Target, a cupin type-2 domain-containing protein from Bacteroidota: MKNTAKELQSIPIESTDINTIREVYNFTRTIEGKELSSFNLIRFIVNPDSLSDLDRHEAKEYWYFAKGNGLLYINGNEVQAKEGEVYFFDSLVTHQVKNLSHETNLEILSIWW

Starting minibinder: MKEISKKEKKIKFLEKLIELLYELMDEEDDEKYEKKLEELLEYAKDNKSMKQLLQQAKENRKFIGALIIFLSLMKEDVKKKLAKLKKKAQ

Folding the sequences together gives this model.
Amino acid sequence: MKNTAKELQSIPIESTDINTIREVYNFTRTIEGKELSSFNLIRFIVNPDSLSDLDRHEAKEYWYFAKGNGLLYINGNEVQAKEGEVYFFDSLVTHQVKNLSHETNLEILSIWW
Amino acid sequence: MKEISKKEKKIKFLEKLIELLYELMDEEDDEKYEKKLEELLEYAKDNKSMKQLLQQAKENRKFIGALIIFLSLMKEDVKKKLAKLKKKAQ
């Protein structure tokens, strides 16, 4: 259990545009001495009144709404996503979220593989 | 107070999932692995999206570590929020 925190490394926040900020996690390819499959782990922030990039890719992706709520578009269909909820995007499912808050950031923890 | 209890329950839920994932990671027998995986999925049965994520371990055992890391980060986020709420409730 304690080894998980020691095996995580983060890299500097990377902004993909003026309306979003990304924090990309890097880590060793092992946990408890066992090899891990390849995956990517980020935390990204959508500024108030802003839209995330519209994404579509072969990698599967999973979002955890760590802070705030959003209007989530899945293959163009709207879903009200609340803080604490999780959403799975299978391969090639388009996904995009709008932060409807005027004042607070929307923070999402994302894993794709 | 309701928010505190809700976050405490979520932390316990995540802790149990992580515990079961570590047990899966150490399991070398295929039949026992499948039984433990079904226990994990049953525990998460009321959370459809979480169940979908955990099912990835069925197709790729090496993904268990990624699940542990991801759920641990979720748990840390909830724990930080809980600590903040308890401080404000003083």
């Amino acid at each position: 259990m304690k080894n998980t925190a020691k095996e995580l490394q983060s890299i500097p926040i990377e902004s993909t545009d003026i309306n979003t900020i990304r924090e990309v996690y890097n880590f060793t390819r092992t946990i408890e001495g066992k090899e891990l499959s390849s995956f990517n782990l980020i935390r990204f922030i959508v500024n108030p009144d802003s839209l995330s990039d519209l994404d579509r890719h072969e990698a599967k992706e999973y979002w955890y709404f760590a802070k705030g709520n959003g209007l989530l578009y899945i293959n163009g269909n709207e879903v009200q996503a609340k803080e604490g909820e999780v959403y799975f995007f299978d391969s090639l499912v388009t996904h995009q979220v709008k932060n409807l808050s005027h004042e607070t950031n929307l923070e999402i923890l994302s894993i794709w593989w | 107070m309701k928010e505190i209890s809700k976050k405490e329950k979520k932390i316990k839920f995540l802790e149990k999932l992580i515990e079961l994932l570590y047990e899966l990671m150490d399991e070398e027998d295929d039949e026992k692995y499948e039984k433990k995986l079904e226990e994990l999925l049953e525990y998460a049965k009321d959370n459809k999206s979480m169940k979908q994520l955990l099912q990835q371990a069925k197709e790729n055992r090496k993904f268990i570590g990624a699940l542990i890391i991801f759920l641990s980060l979720m748990k840390e986020d909830v724990k930080k929020k809980l600590a903040k709420l308890k401080k404000k409730a003083q």

The site included target strands bearing Tyr62, Tyr64, Leu109 and Ile111, and loop residues such as Ile31, Ser37 and Trp113. The binder met it mainly through helices 3 and 4 and the loop between them. All structures and binding effects were computational predictions, with no experimental measurements. Each variant was built on the best design so far, called the template.

The binder carrying Q52K, N60S and D77P was predicted to underperform the template badly. Lys52 lost the contact glutamine had made with target Phe88, while Ser60 remained peripheral. Pro77 gave up a salt bridge to target Arg43 and packing against target Tyr64, and may also have distorted helix 4.

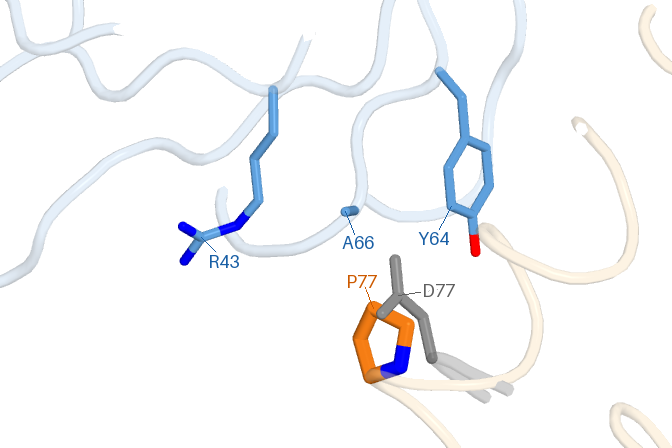
D77P near target Arg43, Tyr64 and Ala66, with the old side chain gray, the new one orange and target residues blue. These views use one predicted model apiece and draw its polar contacts as dashes; the description keeps to bonds found in a majority of the models.

What Q56F, A66F and I68L did was sharply reduce predicted binding. The complex could not be modelled reliably. Phenylalanine could not reproduce the hydrogen bond from Gln56 to target Lys60, and may have been too bulky where binder Ala66 had met target Phe39.

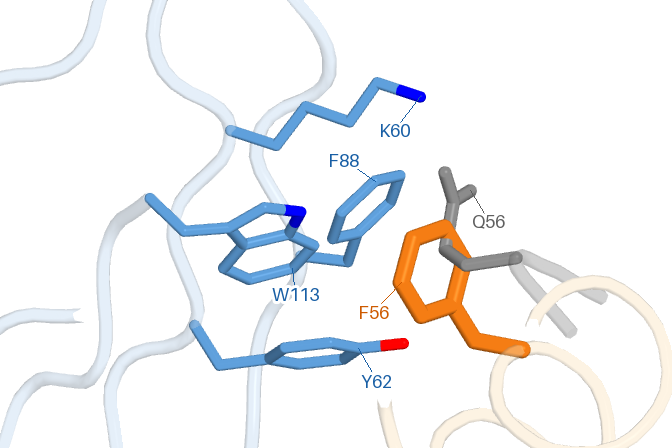
Q56F with target Lys60, Tyr62, Phe88 and Trp113.

Computed against the template, D26E, N60A and D77P were strongly negative for binding. No dependable placement emerged. Binder Asp26 and Asn60 had only grazed the target, so suspicion again fell on the proline, which lacks the backbone NH a helix needs.

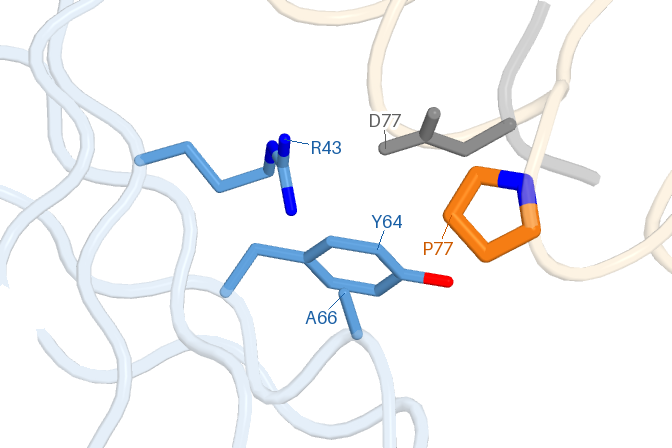
D77P beside target Arg43, Tyr64 and Ala66.

For the A66V, F70A and D77W variant, the predicted strength of binding shrank greatly. The binder's position became uncertain. Phe70 had covered target Leu41, Tyr62, Tyr64, Leu109 and Ile111, and alanine probably left this hydrophobic patch unfilled, although the other changes could have contributed.

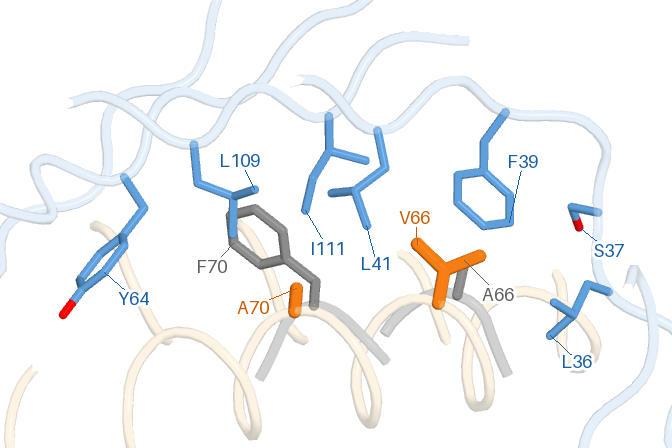
F70A and A66V among target Phe39, Leu41, Tyr64, Leu109 and Ile111.

For the Q52H, K62D and F63Q variant, modelled binding improved. His52 kept contact with target Phe88 and added packing and a hydrogen bond to target Tyr62. Asp62 gained a side-chain hydrogen bond to target Ser37, and Gln63 traded contact with target Ile111 for a bond to the target's Ser38 backbone. These polar groups seemed to suit the target's loop, and all three changes entered the template.

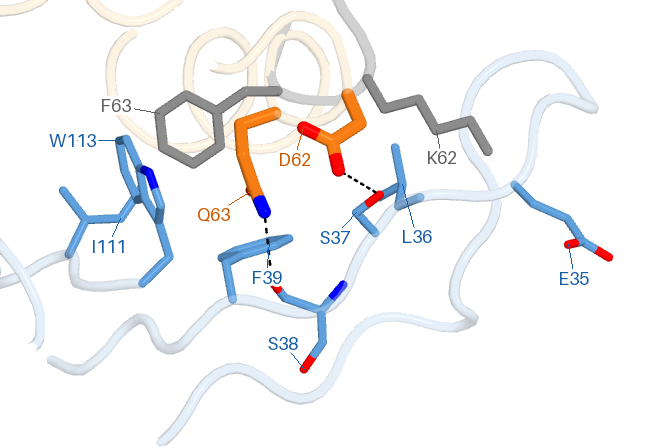
F63Q and K62D with target Ser37, Ser38, Ile111 and Trp113.

When it came to M25H, Q63N and L73R, predicted binding got much worse. His25 kept methionine's contacts, but the shorter Asn63 hydrogen-bonded to target Trp113 instead of Ser38. Arg73 reached target Glu7 and Tyr25 while abandoning Leu8 and Leu109, probably a poor exchange of hydrophobic packing for polar bonds.

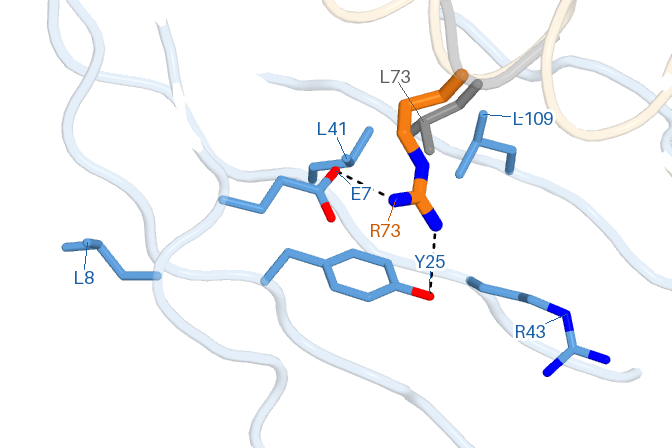
L73R with target Glu7, Leu8, Tyr25, Leu41 and Leu109.

The binder carrying A66G, I68V and I69V roughly matched the template in predicted binding. Gly66 and Val68 largely withdrew from target Phe39 and Ile31, respectively, while Val69 exchanged target Ile31 for Leu8. Smaller side chains appeared tolerable here, but the template was kept.

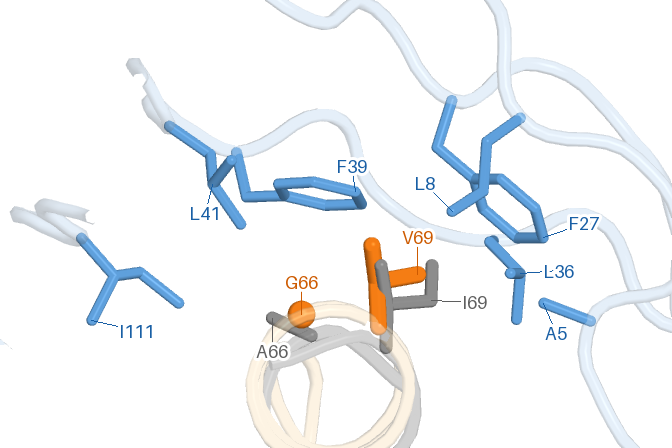
I69V and A66G near target Leu8, Phe27, Phe39 and Ile111.

D26M, D62E and Q63Y left predicted binding essentially as it was. Met26 replaced a salt bridge to target Lys34 with packing. Glu62 lost the side-chain bond to target Ser37, and Tyr63 lay against target Ser37 and Trp113 without bonding to Ser38. New packing may have offset the lost polar contacts. None was adopted.

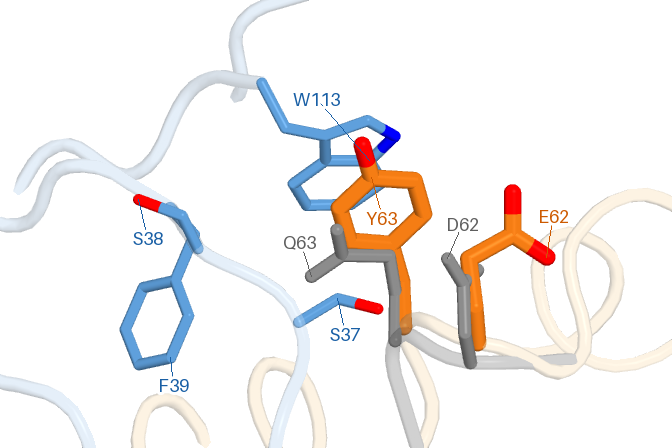
Q63Y and D62E with target Ser37, Ser38 and Trp113.

Computed against the template, L53T, D62N and L67I were heavily negative for binding. Thr53 still touched target Tyr62, Asn62 retained the bonds to target Ser37, and Ile67 lost only a marginal contact. Binder His52 and Gln56, however, lost their hydrogen bonds to target Tyr62, suggesting that helix 3 had shifted.

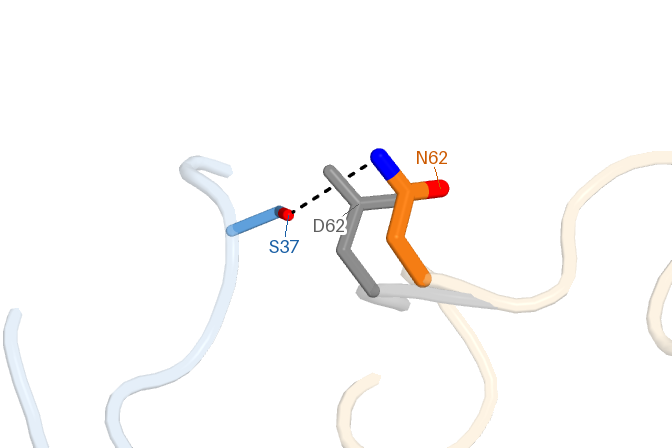
D62N beside target Ser37.

For the Y22W, L53K and L67I variant, expected binding strength fell steeply. Trp22 held target Ile31 but lost Glu32, Lys53 placed a charge near target Tyr62 and Val86, and Ile67 again made no lasting contact. The same bonds from His52 and Gln56 disappeared, possibly through replacing Leu53 or Leu67.

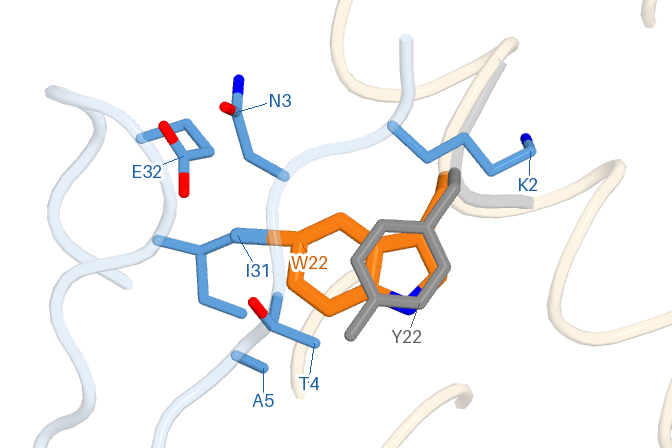
Y22W near target Ala5, Ile31 and Glu32.

With N60D, L67F and M74I, predicted binding improved. Where asparagine and leucine had only brushed target Trp113, Asp60 hydrogen-bonded to it and Phe67 rested against it. Asp60 also formed a salt bridge with target Lys60, while Ile74 preserved methionine's contact with target Tyr64. The added contacts plausibly outweighed the loss of binder Asp77's salt bridge, and this became the template.

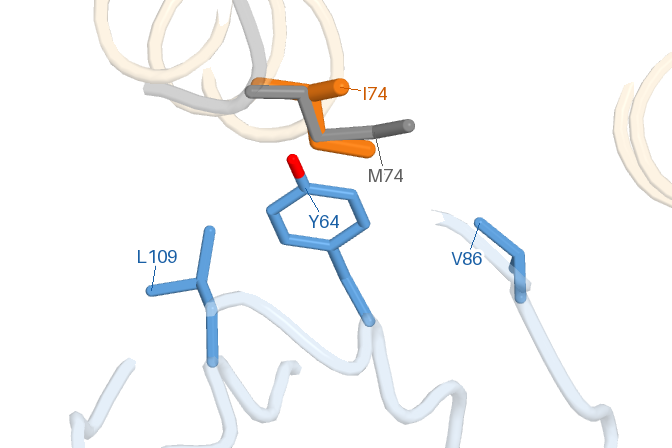
M74I with target Tyr64, Val86 and Leu109.

As for E59R, F70Y and I74Y, modelled binding got far worse. Arg59 turned a salt bridge with target Lys60 into a likely repulsion. Tyr70 bonded to the target backbone at Tyr64 and Leu109, but brought a hydroxyl into a hydrophobic patch, and Tyr74 stayed against target Tyr64. The individual costs could not be separated.

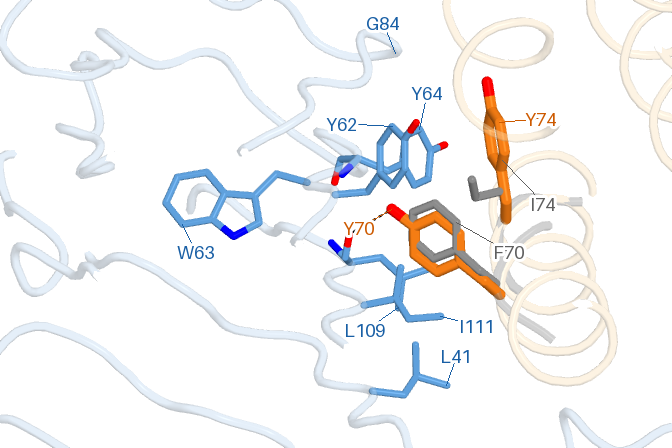
F70Y and I74Y with target Leu41, Tyr62, Tyr64, Leu109 and Ile111.

The binder carrying E59Y, A66D and F70K fell far short of the template in predicted binding. It had no reliable modelled position. Tyr59 removed a charge that had paired with target Lys60, while Asp66 and Lys70 put charges where nonpolar side chains had met target Phe39 and Ile111, probably at a high desolvation cost.

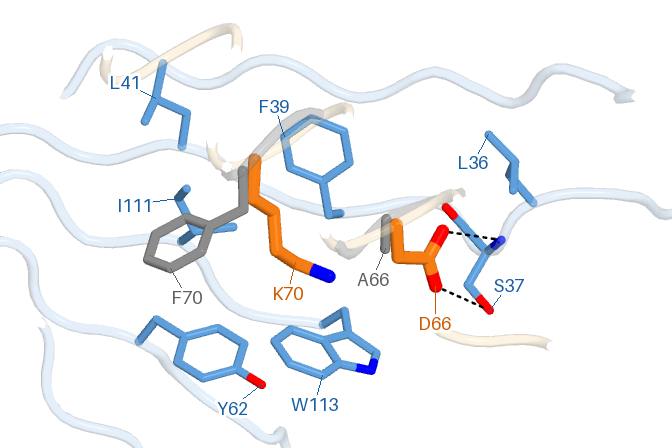
F70K and A66D among target Phe39, Leu41, Tyr62 and Ile111.

What Y33F, Q56M and I69Y did was boost predicted binding. Ile69 had touched only target Phe39, whereas Tyr69 also reached Leu8, Phe27, Ile31 and Leu36 and hydrogen-bonded to the target backbone at Thr28 and Thr30. Met56 gave up a bond to target Lys60 and settled against target Phe88 and Trp113. Position 33 stayed off the interface. Tyr69 seemed the likeliest contributor, and all three were carried forward.

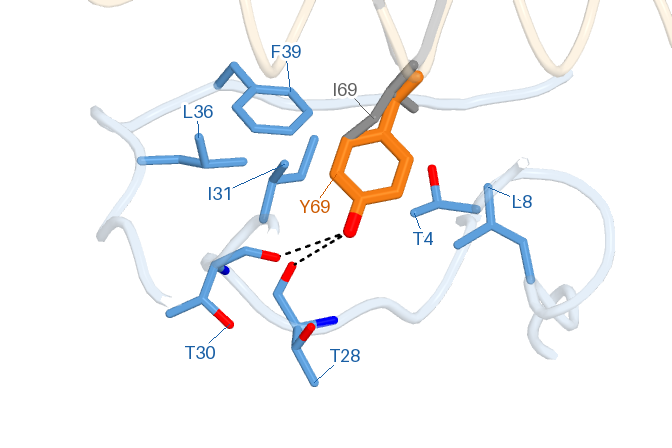
I69Y with target Leu8, Thr28, Thr30, Ile31, Leu36 and Phe39.

Computed against the template, K10T, E19K and H52F were strongly negative for binding. Thr10 lost lysine's hydrogen bond to the target's Gly84 backbone, and position 19 remained out of contact. Phe52 kept target Phe88 but lost histidine's packing and side-chain bond to target Tyr62. Either loss could have mattered.

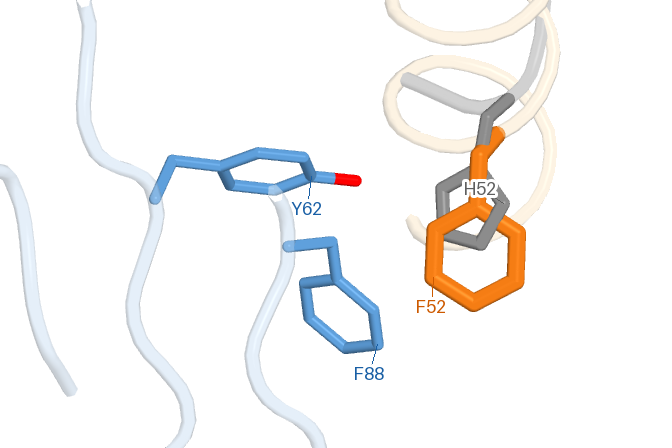
H52F with target Tyr62 and Phe88.

For the D60N, Y69I and F70W variant, the predicted strength of binding stayed about level. Asn60 kept the bond to target Trp113 but lost the salt bridge, and Ile69 retained only target Phe27 and Ile31. Trp70 added target Leu41 and a bond to the target's Leu109 backbone, perhaps compensating. The template stood.

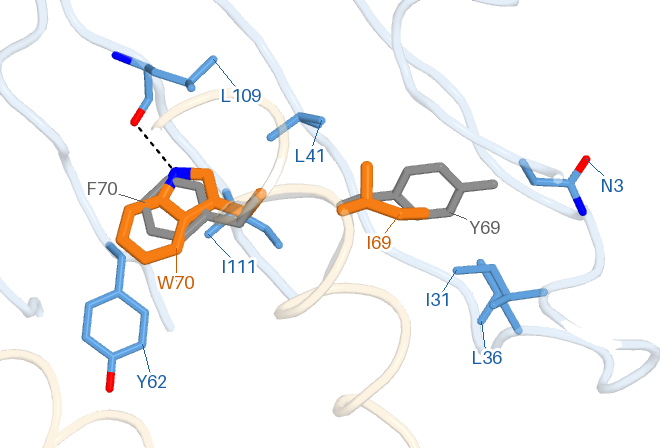
Y69I and F70W with target Ile31, Leu36, Leu41, Tyr62, Leu109 and Ile111.

The best design carried Y33F, Q52H, Q56M, N60D, K62D, F63Q, L67F, I69Y and M74I, and was predicted to bind far better than the start, with a confidently modelled interface.

Final minibinder: MKEISKKEKKIKFLEKLIELLYELMDEEDDEKFEKKLEELLEYAKDNKSMKHLLQMAKEDRDQIGAFIYFLSLIKEDVKKKLAKLKKKAQ

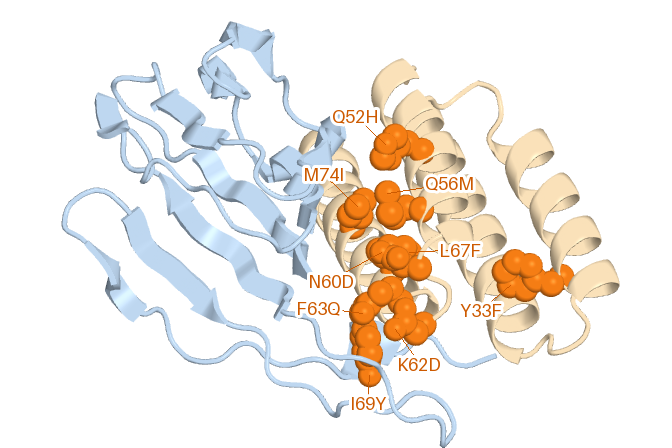
The final complex, with the target pale blue, the binder pale orange and side chains differing from the start as orange spheres.

Because changes came in groups, single-position preferences remained inferences. The predictions favored a hydrophobic face on binder helix 4: phenylalanine, or possibly tryptophan, at 70 over the target's strands, supported by Phe67, Leu73 and Ile74. Tyr69 offered both packing and backbone hydrogen bonds in the target's loops, and position 66 suited a very small residue. On helix 3, they favored His52 and Leu53 against target Tyr62, and Met56 against target Phe88 and Trp113. In the binder's loop, they favored Asp60 near target Lys60 and hydrogen-bonding residues at 62 and 63, though alternatives were tolerated.

The changes to avoid, all seen only in variants with much poorer predicted binding, were charges at binder positions 53, 66, 70 or 73, larger residues at 66, alanine or tyrosine at 70, arginine at 59, proline at 77, and replacements that removed the hydrogen bonds of Lys10 or His52.